# A minibinder against a Bacteroidota protein-tyrosine-phosphatase

An arginine set on a helix, among loops bearing histidines and tyrosines, marks this site on a protein-tyrosine-phosphatase from Bacteroidota.

Target sequence: MFSFFKKTRPLGSYRFLGTDFHSHLLPGIDDGAKDMADSLRLIRRLADMGFTRLITTPHIMADLYPNTPEAILAKRDEVRKAMQEAGISLPLDAAAEYLMDEGFEALLETGNLLALPGNRVLVEMSFISEPPKLDAYLFRLQTKGYRPVLAHPERYLFLRERMSRYQELRERGCEFQLNLLSLTGYYGKPTRENALALLKAGLIDYAASDLHHDRHAERLEAALQDPGIAKALGQATLRNDTL

Starting binder, 66 residues: MSLKERIKKEIVKALKEIMRPFIDELYTLINWGNPDDDGKKLQRDILIAMAKIKAVNDAIEAVRSA

Computed backbone of the complex, before any changes:
Amino acid sequence: MFSFFKKTRPLGSYRFLGTDFHSHLLPGIDDGAKDMADSLRLIRRLADMGFTRLITTPHIMADLYPNTPEAILAKRDEVRKAMQEAGISLPLDAAAEYLMDEGFEALLETGNLLALPGNRVLVEMSFISEPPKLDAYLFRLQTKGYRPVLAHPERYLFLRERMSRYQELRERGCEFQLNLLSLTGYYGKPTRENALALLKAGLIDYAASDLHHDRHAERLEAALQDPGIAKALGQATLRNDTL
Amino acid sequence: MSLKERIKKEIVKALKEIMRPFIDELYTLINWGNPDDDGKKLQRDILIAMAKIKAVNDAIEAVRSA
């Protein structure tokens, strides 16, 4: 009876996740933070939401954001210095969000990807359609010792209502990272419904903010007061603490 | 590389340059669009951007298959 009572309360904090490992906090490097002031403000908001560690993941996309691991890490160091000067003690590290396209195929050949802890590589797909070589990319990532983590699987509407394809991807070794904003309805009702279905099916391994800007932060803050979101996340065994 | 293959590569390169602003537009809409301002217009604009990208991708595929 009393454990049932806990499921109707709001989250209050993201402390139970610990690490937020999907965000766009490095200034001027992609479609996230525009300058250092934006970076520091968004970092403070994530800290105030209860996250205890940040691993930011700027885009690596050959055609739009041709970032390199070296450039990302250099920008991380600049932000770390600014955080120290501003009295922000929250740990910050960096990895990348790779678009799985032809440009990624070339990067995969080198075997030198900017990974999350545990050799996890955060990947995304085009929102238009599944890449034809998806299964091959997942296989090759794993033969090189990486653990593929698919970002925001709920946002790919071409997979909506195709639960067997999600299960197949997991059988191929792919883990899933839910975008917390999807539960708020920020990306629309079909995406929210898909997020709820994936949580209920036990297919979600991680949750993260995918924070780009202040309107995202407002929605993430409001979500802490929503018992429906707390209930939805309670259906999953999230493993952010293994990072 | 044959002349045919070189021509195909140049056409694909040009198509990708045409596609780049559509990809930029899509990412702006999906990550920066304000669903609270005019959510129906936002969704229509997203669908249009996706259709533009798909059309160019189909053209790239046709060139590569020729």

All structures here are modeled, and their effects on binding are estimates that no experiment has tested.

Binder helix 1 runs from the target's acidic Glu102 and Asp63 to a pocket containing that arginine, Arg155. The following loop meets target Tyr186, Arg215 and Arg219, and helix 2 returns across target Ile128. Mutations are always in the binder, and each variant is built on the running best, initially the starting design.

## Helix 1 and the polar pocket

The first variant combines p.Asp24His and p.Asn31Glu. Binder Asp24 rests on target Leu64, while Asn31 hydrogen-bonds to target Asp31 and Arg155. Predicted recognition of the target improves over the starting design, and both mutations carry forward. His24 keeps the same contact. Glu31 forms a salt bridge with target Arg155 and a hydrogen bond with Tyr187, which may offset its closeness to the target's like-charged Asp210. Neither mutation can be credited alone.

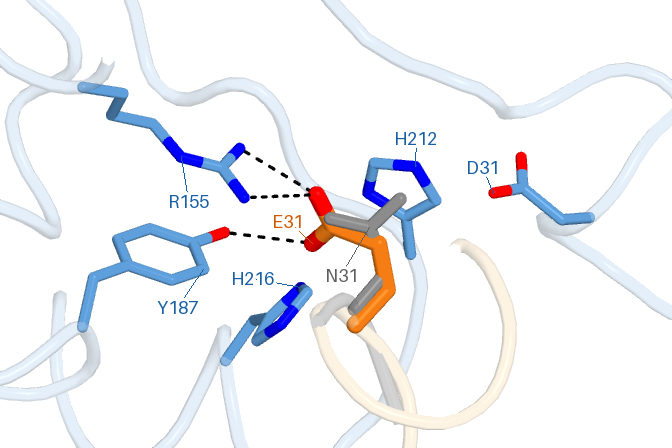
The p.Asn31Glu site, with the old side chain gray, the new one orange, and target Asp31, Arg155, Tyr187, His212 and His216 blue. Here and below, any dashes link polar atoms that lie close in one sampled model; the description keeps to bonds found in a majority of the models.

Next, p.Arg20Ile and p.Leu26Ala replace an arginine that grazes target Asp63 and Leu64 and a leucine that grazes target Ile128. The computed verdict is detrimental, and the running best stands. Ile20 lies against target Asp63, Ala26 has no stable partner, and binder Ile30 gains target Tyr187. Removing a positive charge beside an aspartate may be the cost.

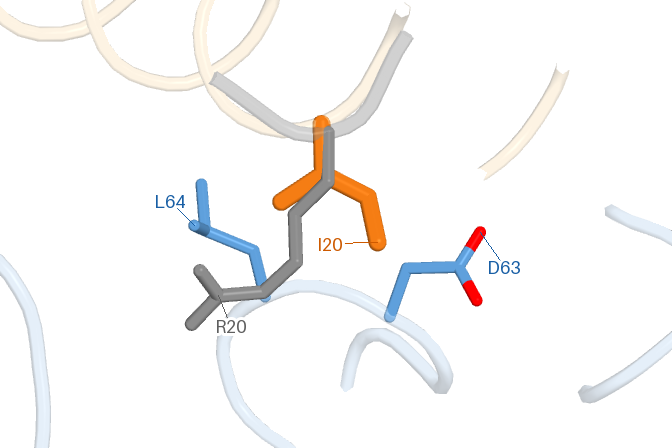
Mutation p.Arg20Ile beside target Asp63 and Leu64.

## The binder loop and its flanking helices

The pair p.Asp36Leu and p.Arg64Thr alters residues that form salt bridges with target Arg219 and Glu102, respectively. The modeled interaction suffers greatly, and neither is kept. Leu36 only brushes its former partner and Thr64 has no steady contact, suggesting that neutral side chains cannot stand in for one or both charge pairs.

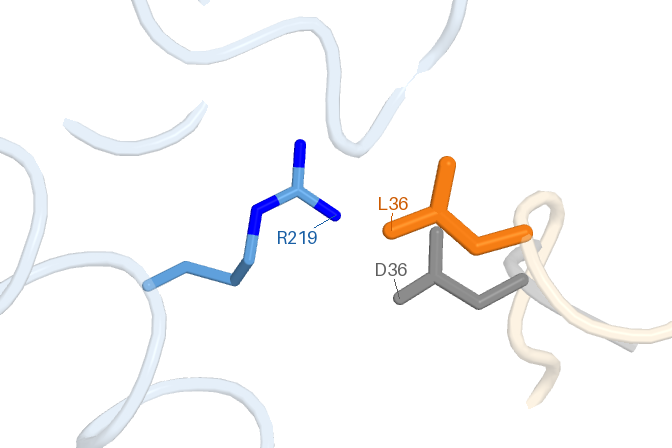
Mutation p.Asp36Leu beside target Arg219.

Another variant carries p.Ile23Trp, p.Tyr27Val and p.Asp36Trp. Ile23 lightly touches target Met61 and Leu64, Tyr27 lies on target His59 and Met61, and Asp36 pairs with target Arg219. Predicted recognition is far poorer than in the running best, which stays. The binder cannot be placed reliably, so no contacts explain the loss.

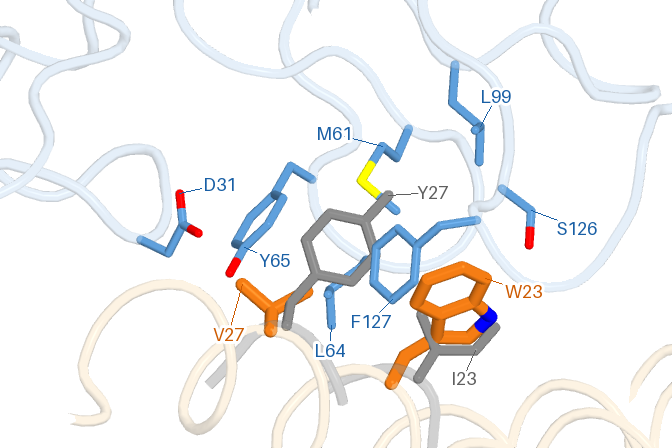
Mutations p.Tyr27Val and p.Ile23Trp near target Met61, Leu64, Tyr65 and Phe127.

With p.Arg20Lys, p.Asn34Met and p.Pro35Ala, the old arginine skims target Asp63 and Leu64, the asparagine leans on target Arg215, and the proline on target Tyr186. The predicted verdict is strongly detrimental, and all are dropped. Lys20 contacts target Asp63, Met34 turns to target Tyr186 and Tyr187, and Ala35 just reaches target Arg219. The loop seems to settle differently, perhaps because proline no longer restrains it.

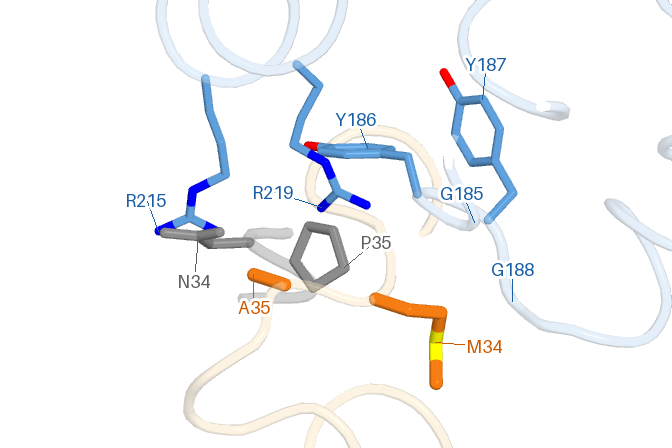
Mutations p.Asn34Met and p.Pro35Ala near target Tyr186, Tyr187, Arg215 and Arg219, with the old binder laid onto the new pose.

Mutations p.Leu26Ala, p.Tyr27Trp and p.Ile53Trp come together. Tyr27 sits against target His59 and Met61, while Ile53 and, faintly, Leu26 touch target Ile128. The predicted interaction is essentially unaffected, and the running best stays. Ala26 loses contact, but Trp27 adds a hydrogen bond to target Asp31 and spreads onto Leu64, Glu124 and Phe127. Trp53 adds target Ser126. These surfaces appear to accommodate large rings, although more contact brings no net gain here.

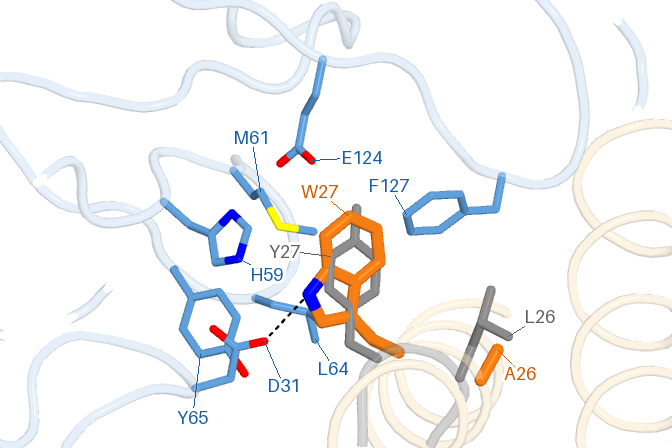
Mutations p.Tyr27Trp and p.Leu26Ala near target Asp31, His59, Met61 and Phe127.

In the p.Gly33Ala and p.Arg64Met variant, the original glycine makes a backbone hydrogen bond to target Tyr186, and the arginine pairs with target Glu102. Computed recognition is far poorer, so both are discarded. Ala33 loses the hydrogen bond and Met64 the salt bridge. The turn may need glycine's flexibility, though the missing charge could also account for the result.

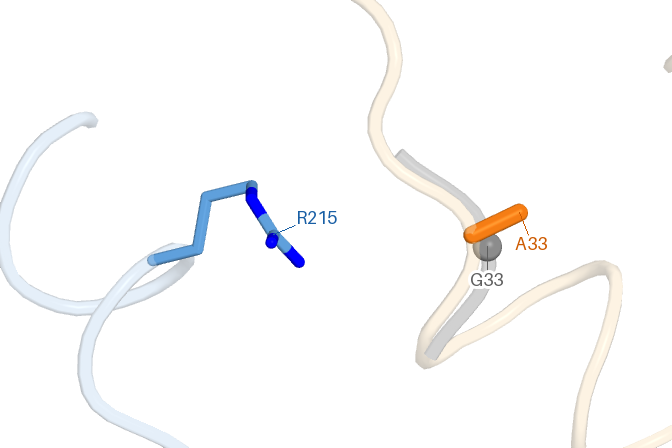
Mutation p.Gly33Ala beside target Arg215.

The set p.Asn34Ile, p.Asp36Pro and p.Arg64Lys changes a residue resting on target Arg215 and the salt-bridge partners of target Arg219 and Glu102. The modeled verdict is strongly detrimental, and none is retained. No trustworthy pose emerges, leaving open both the cause and whether lysine alone could replace arginine.

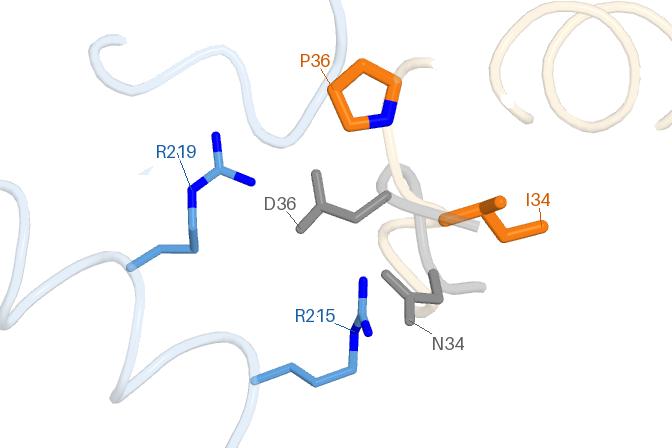
Mutations p.Asn34Ile and p.Asp36Pro near target Arg215 and Arg219.

## The tip of helix 1 and its neighbors

Mutations p.Glu31Arg and p.Gly33Ser replace the glutamate paired with target Arg155 and the glycine bonded to target Tyr186. The predicted interaction suffers severely, and the running best holds. Again there is no reliable pose to interpret, though on chemical grounds an arginine may be too bulky and too positive for a pocket already holding one.

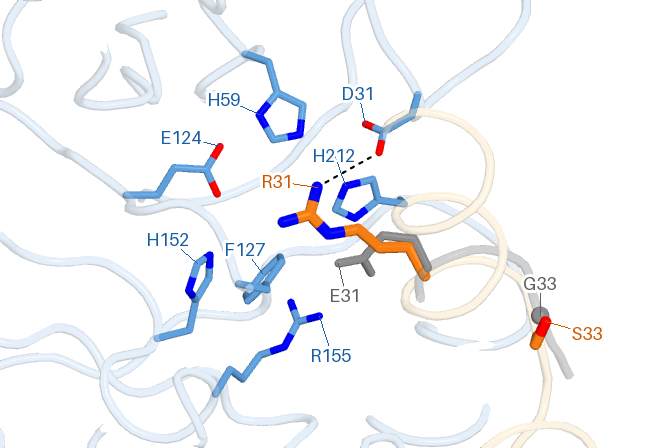
Mutations p.Glu31Arg and p.Gly33Ser near target Asp31, Arg155 and His212.

With p.Tyr27Met and p.Asp36Lys, the contacts concerned are the tyrosine's with target His59 and Met61 and the aspartate's with target Arg219. Predicted recognition is poorer, and neither carries forward. Met27 keeps those neighbors and adds target Tyr65, whereas Lys36 has no partner. Binder Pro35 leaves target Tyr186, and the Gly33 backbone gains target Arg215. Repulsion from the reversed charge plausibly shifts the loop.

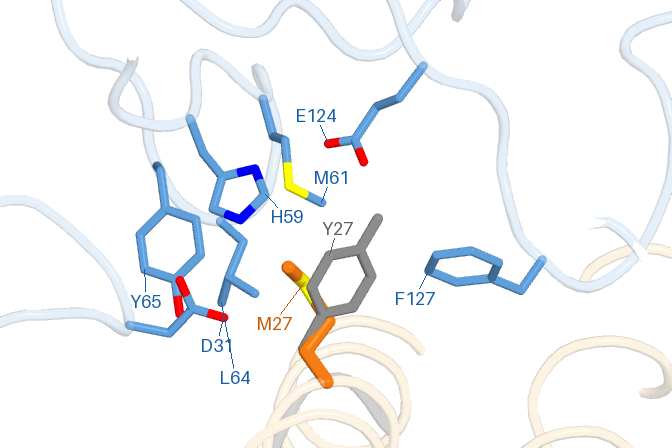
Mutation p.Tyr27Met among target His59, Met61 and Tyr65.

The next variant joins p.Met19Arg, p.Glu31Asn and p.Asn34Asp. Met19 has no steady contact, Glu31 pairs with target Arg155, and Asn34 rests on target Arg215. The computed verdict is beneficial, making this the running best. Arg19 and Asp34 form salt bridges with target Asp63 and Arg215, respectively. The restored Asn31 hydrogen-bonds to target Asp31, Arg155 and His212. Complementary charges at the edges and a neutral amide in the mixed-charge pocket may each help, but their shares are unresolved.

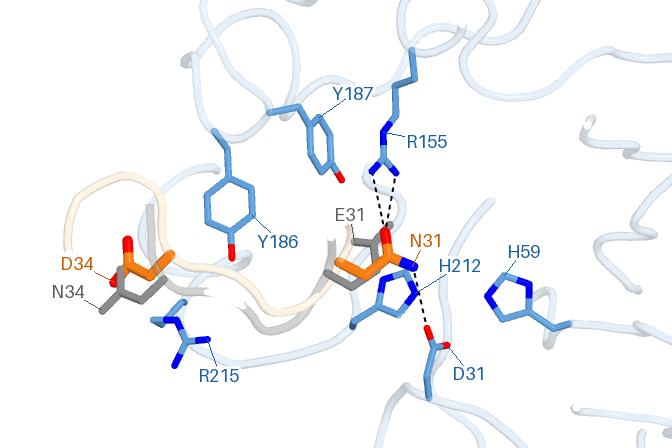
Mutations p.Glu31Asn and p.Asn34Asp near target Asp31, Arg155, His212 and Arg215.

Then come p.Arg19Tyr, p.Trp32Tyr and p.Arg64His. The arginines pair with target Asp63 and Glu102, while Trp32 bonds to the backbone of target Asp31 and lies on His213. The modeled interaction suffers greatly, and all are dropped. Tyr32 preserves both of those contacts, but the two salt bridges vanish, making the lost charges the likelier cause.

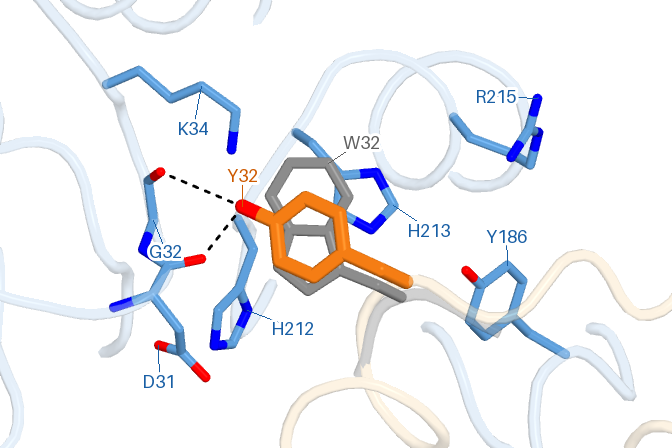
Mutation p.Trp32Tyr near target Asp31, Lys34 and His213.

## The hydrophobic patch and the turn

In the p.Lys9Leu, p.Ile30Leu and p.Ile53Val variant, the old Lys9 has no steady target contact. Ile30 touches target Phe127 and bonds through its backbone to Arg155, and Ile53 touches target Ile128. Predicted recognition improves, and all three enter the running best. Leu9 remains without a partner, Leu30 and Val53 keep the same ones, and binder Lys54 gains target Ile128. A closer hydrophobic fit or leucine's preference for helices could contribute, but the contacts explain little.

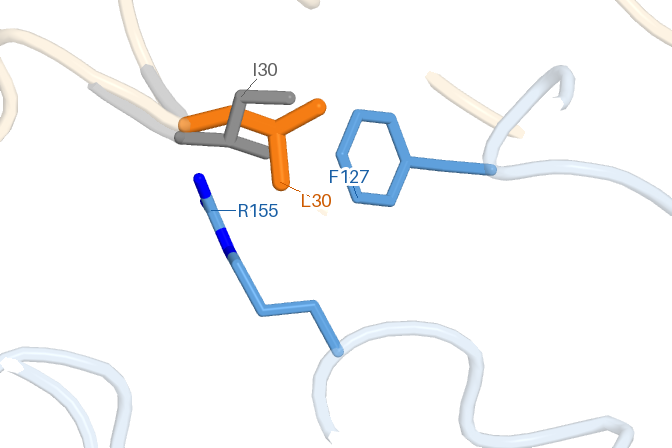
Mutation p.Ile30Leu beside target Phe127 and Arg155.

Of the residues changed by p.Asp34Asn, p.Asp37Glu and p.Leu47Phe, only Asp34 steadily meets the target, resting on Arg215, now without a salt bridge. The predicted verdict is inconsequential, and the running best stays. Asn34 makes the same contact while Glu37 and Phe47 make none, suggesting that a charge at position 34 is dispensable here.

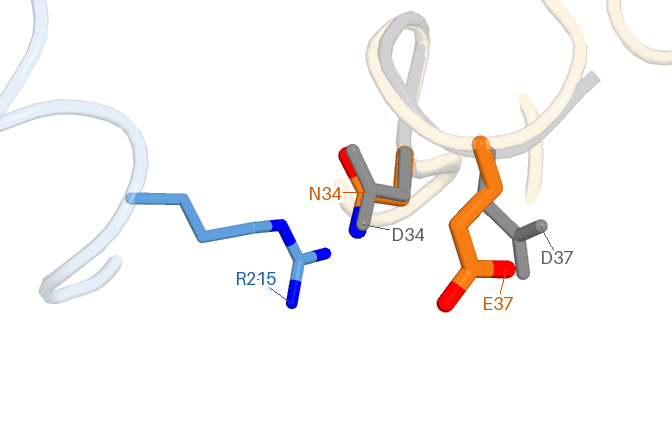
Mutations p.Asp34Asn and p.Asp37Glu with target Arg215.

Mutations p.Asn31Gln, p.Gly33Leu and p.Val53Trp alter the pocket's hydrogen-bonding asparagine, the glycine bonded to target Tyr186 and the valine on target Ile128. The computed interaction suffers heavily, and none is kept. Gln31 lacks the hydrogen bonds to target Arg155 and His212, and binder Leu30 and Trp32 lose theirs to target Arg155 and Asp31. Leu33 presses against target Tyr186 and Tyr187. Since Trp53 appears tolerated in an earlier combination, extra bulk at 31 or 33 is the likelier problem.

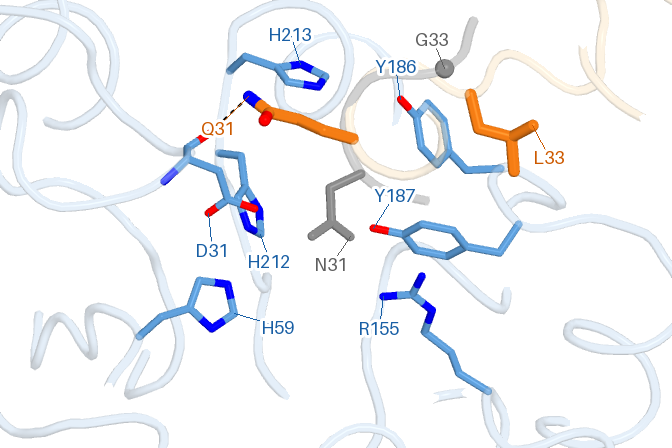
Mutations p.Asn31Gln and p.Gly33Leu near target Asp31, Arg155, Tyr186 and Tyr187.

## The charged edges

The set p.Arg19Ala, p.Leu30Val and p.Lys54Arg replaces partners of target Asp63, Phe127 and Ile128, respectively. Predicted recognition is poorer than in the running best, which stands. Val30 and Arg54 retain their contacts, but Ala19 and binder Ile23 both lose target Asp63. The missing salt bridge is a likely cause, though valine may also suit the helix less well.

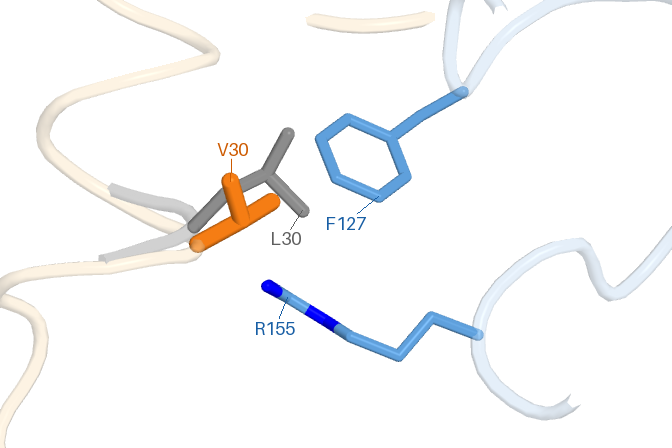
Mutation p.Leu30Val beside target Phe127 and Arg155.

Another variant carries p.Arg20His, p.Ile23Arg and p.Asp34Val. Arg20 bonds to the backbone of target Asp63, Ile23 lies on target Asp63 and Leu64, and Asp34 on target Arg215. The modeled verdict is detrimental, and the set is dropped. His20 keeps the bond and Arg23 forms salt bridges with target Asp63 and Asp101. Val34 keeps its contact, yet binder Gly33 and Pro35 lose target Tyr186, and Trp32 loses target Arg215. Disturbing the loop may outweigh the new charge pairs.

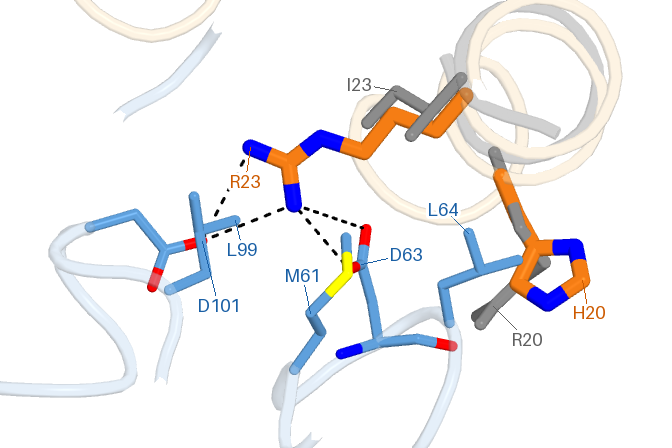
Mutations p.Ile23Arg and p.Arg20His near target Asp63, Leu64 and Asp101.

With p.Arg19Tyr, p.Trp32Asn and p.Pro35Ile, the old arginine pairs with target Asp63, the tryptophan ring meets target Asp31, Lys34 and His213, and the proline rests on target Tyr186. The predicted interaction suffers greatly, and none is retained. Tyr19 keeps contact without a salt bridge, which binder Lys16 supplies instead. Asn32 bonds to target His213 but lacks the ring's packing, Ile35 extends to target Tyr187 and Gly188, and binder Asn31 loses target Arg155. A poorer fit around the turn probably contributes.

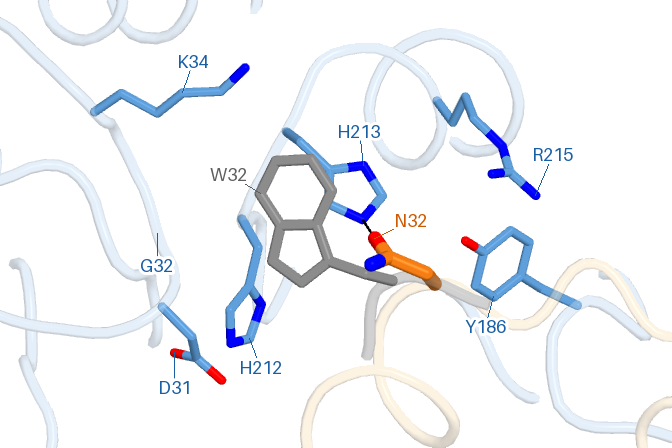
Mutation p.Trp32Asn near target Asp31, Lys34, His213 and Arg215.

## The whole interface

The overall best design carries p.Lys9Leu, p.Met19Arg, p.Asp24His, p.Ile30Leu, p.Asn34Asp and p.Ile53Val. It is predicted to bind far better than the start, with a confidently modeled interface.

Final sequence: MSLKERIKLEIVKALKEIRRPFIHELYTLLNWGDPDDDGKKLQRDILIAMAKVKAVNDAIEAVRSA

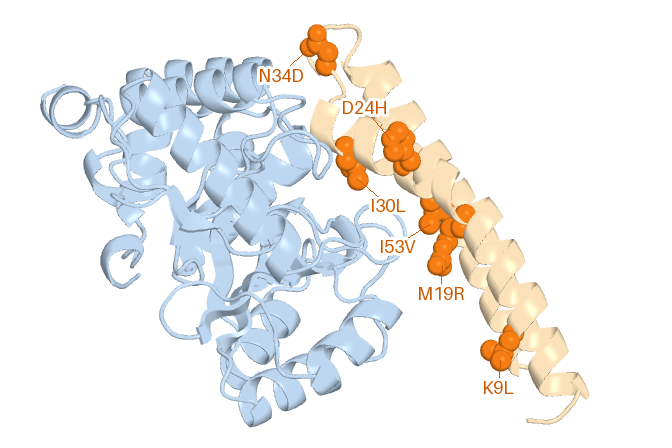
The final complex, with the target pale blue, the binder pale orange and side chains that differ from the start as orange spheres.

Because every variant combines mutations, preferences at single positions are inferences. The predictions favor a closely fitted turn in the binder: Asn31 hydrogen-bonding in the pocket (glutamate also appears workable), aromatic Trp32 against target His213, and Gly33 and Pro35 beside target Tyr186. They also favor complementary charges, with binder Arg19 and Arg20 near target Asp63, Lys16 and Arg64 facing target Glu102, and Asp36 facing target Arg219.

Between these anchors, the models favor an aromatic residue at binder position 27, over target His59 and Met61, and hydrophobic residues at 30 and 53, against target Phe127 and Ile128. Position 34 accepts aspartate or asparagine. The predictions argue against enlarging Gly33, placing arginine or glutamine at 31, putting hydrophobic replacements in the loop, and neutralizing or reversing the charges at 19, 36 and 64.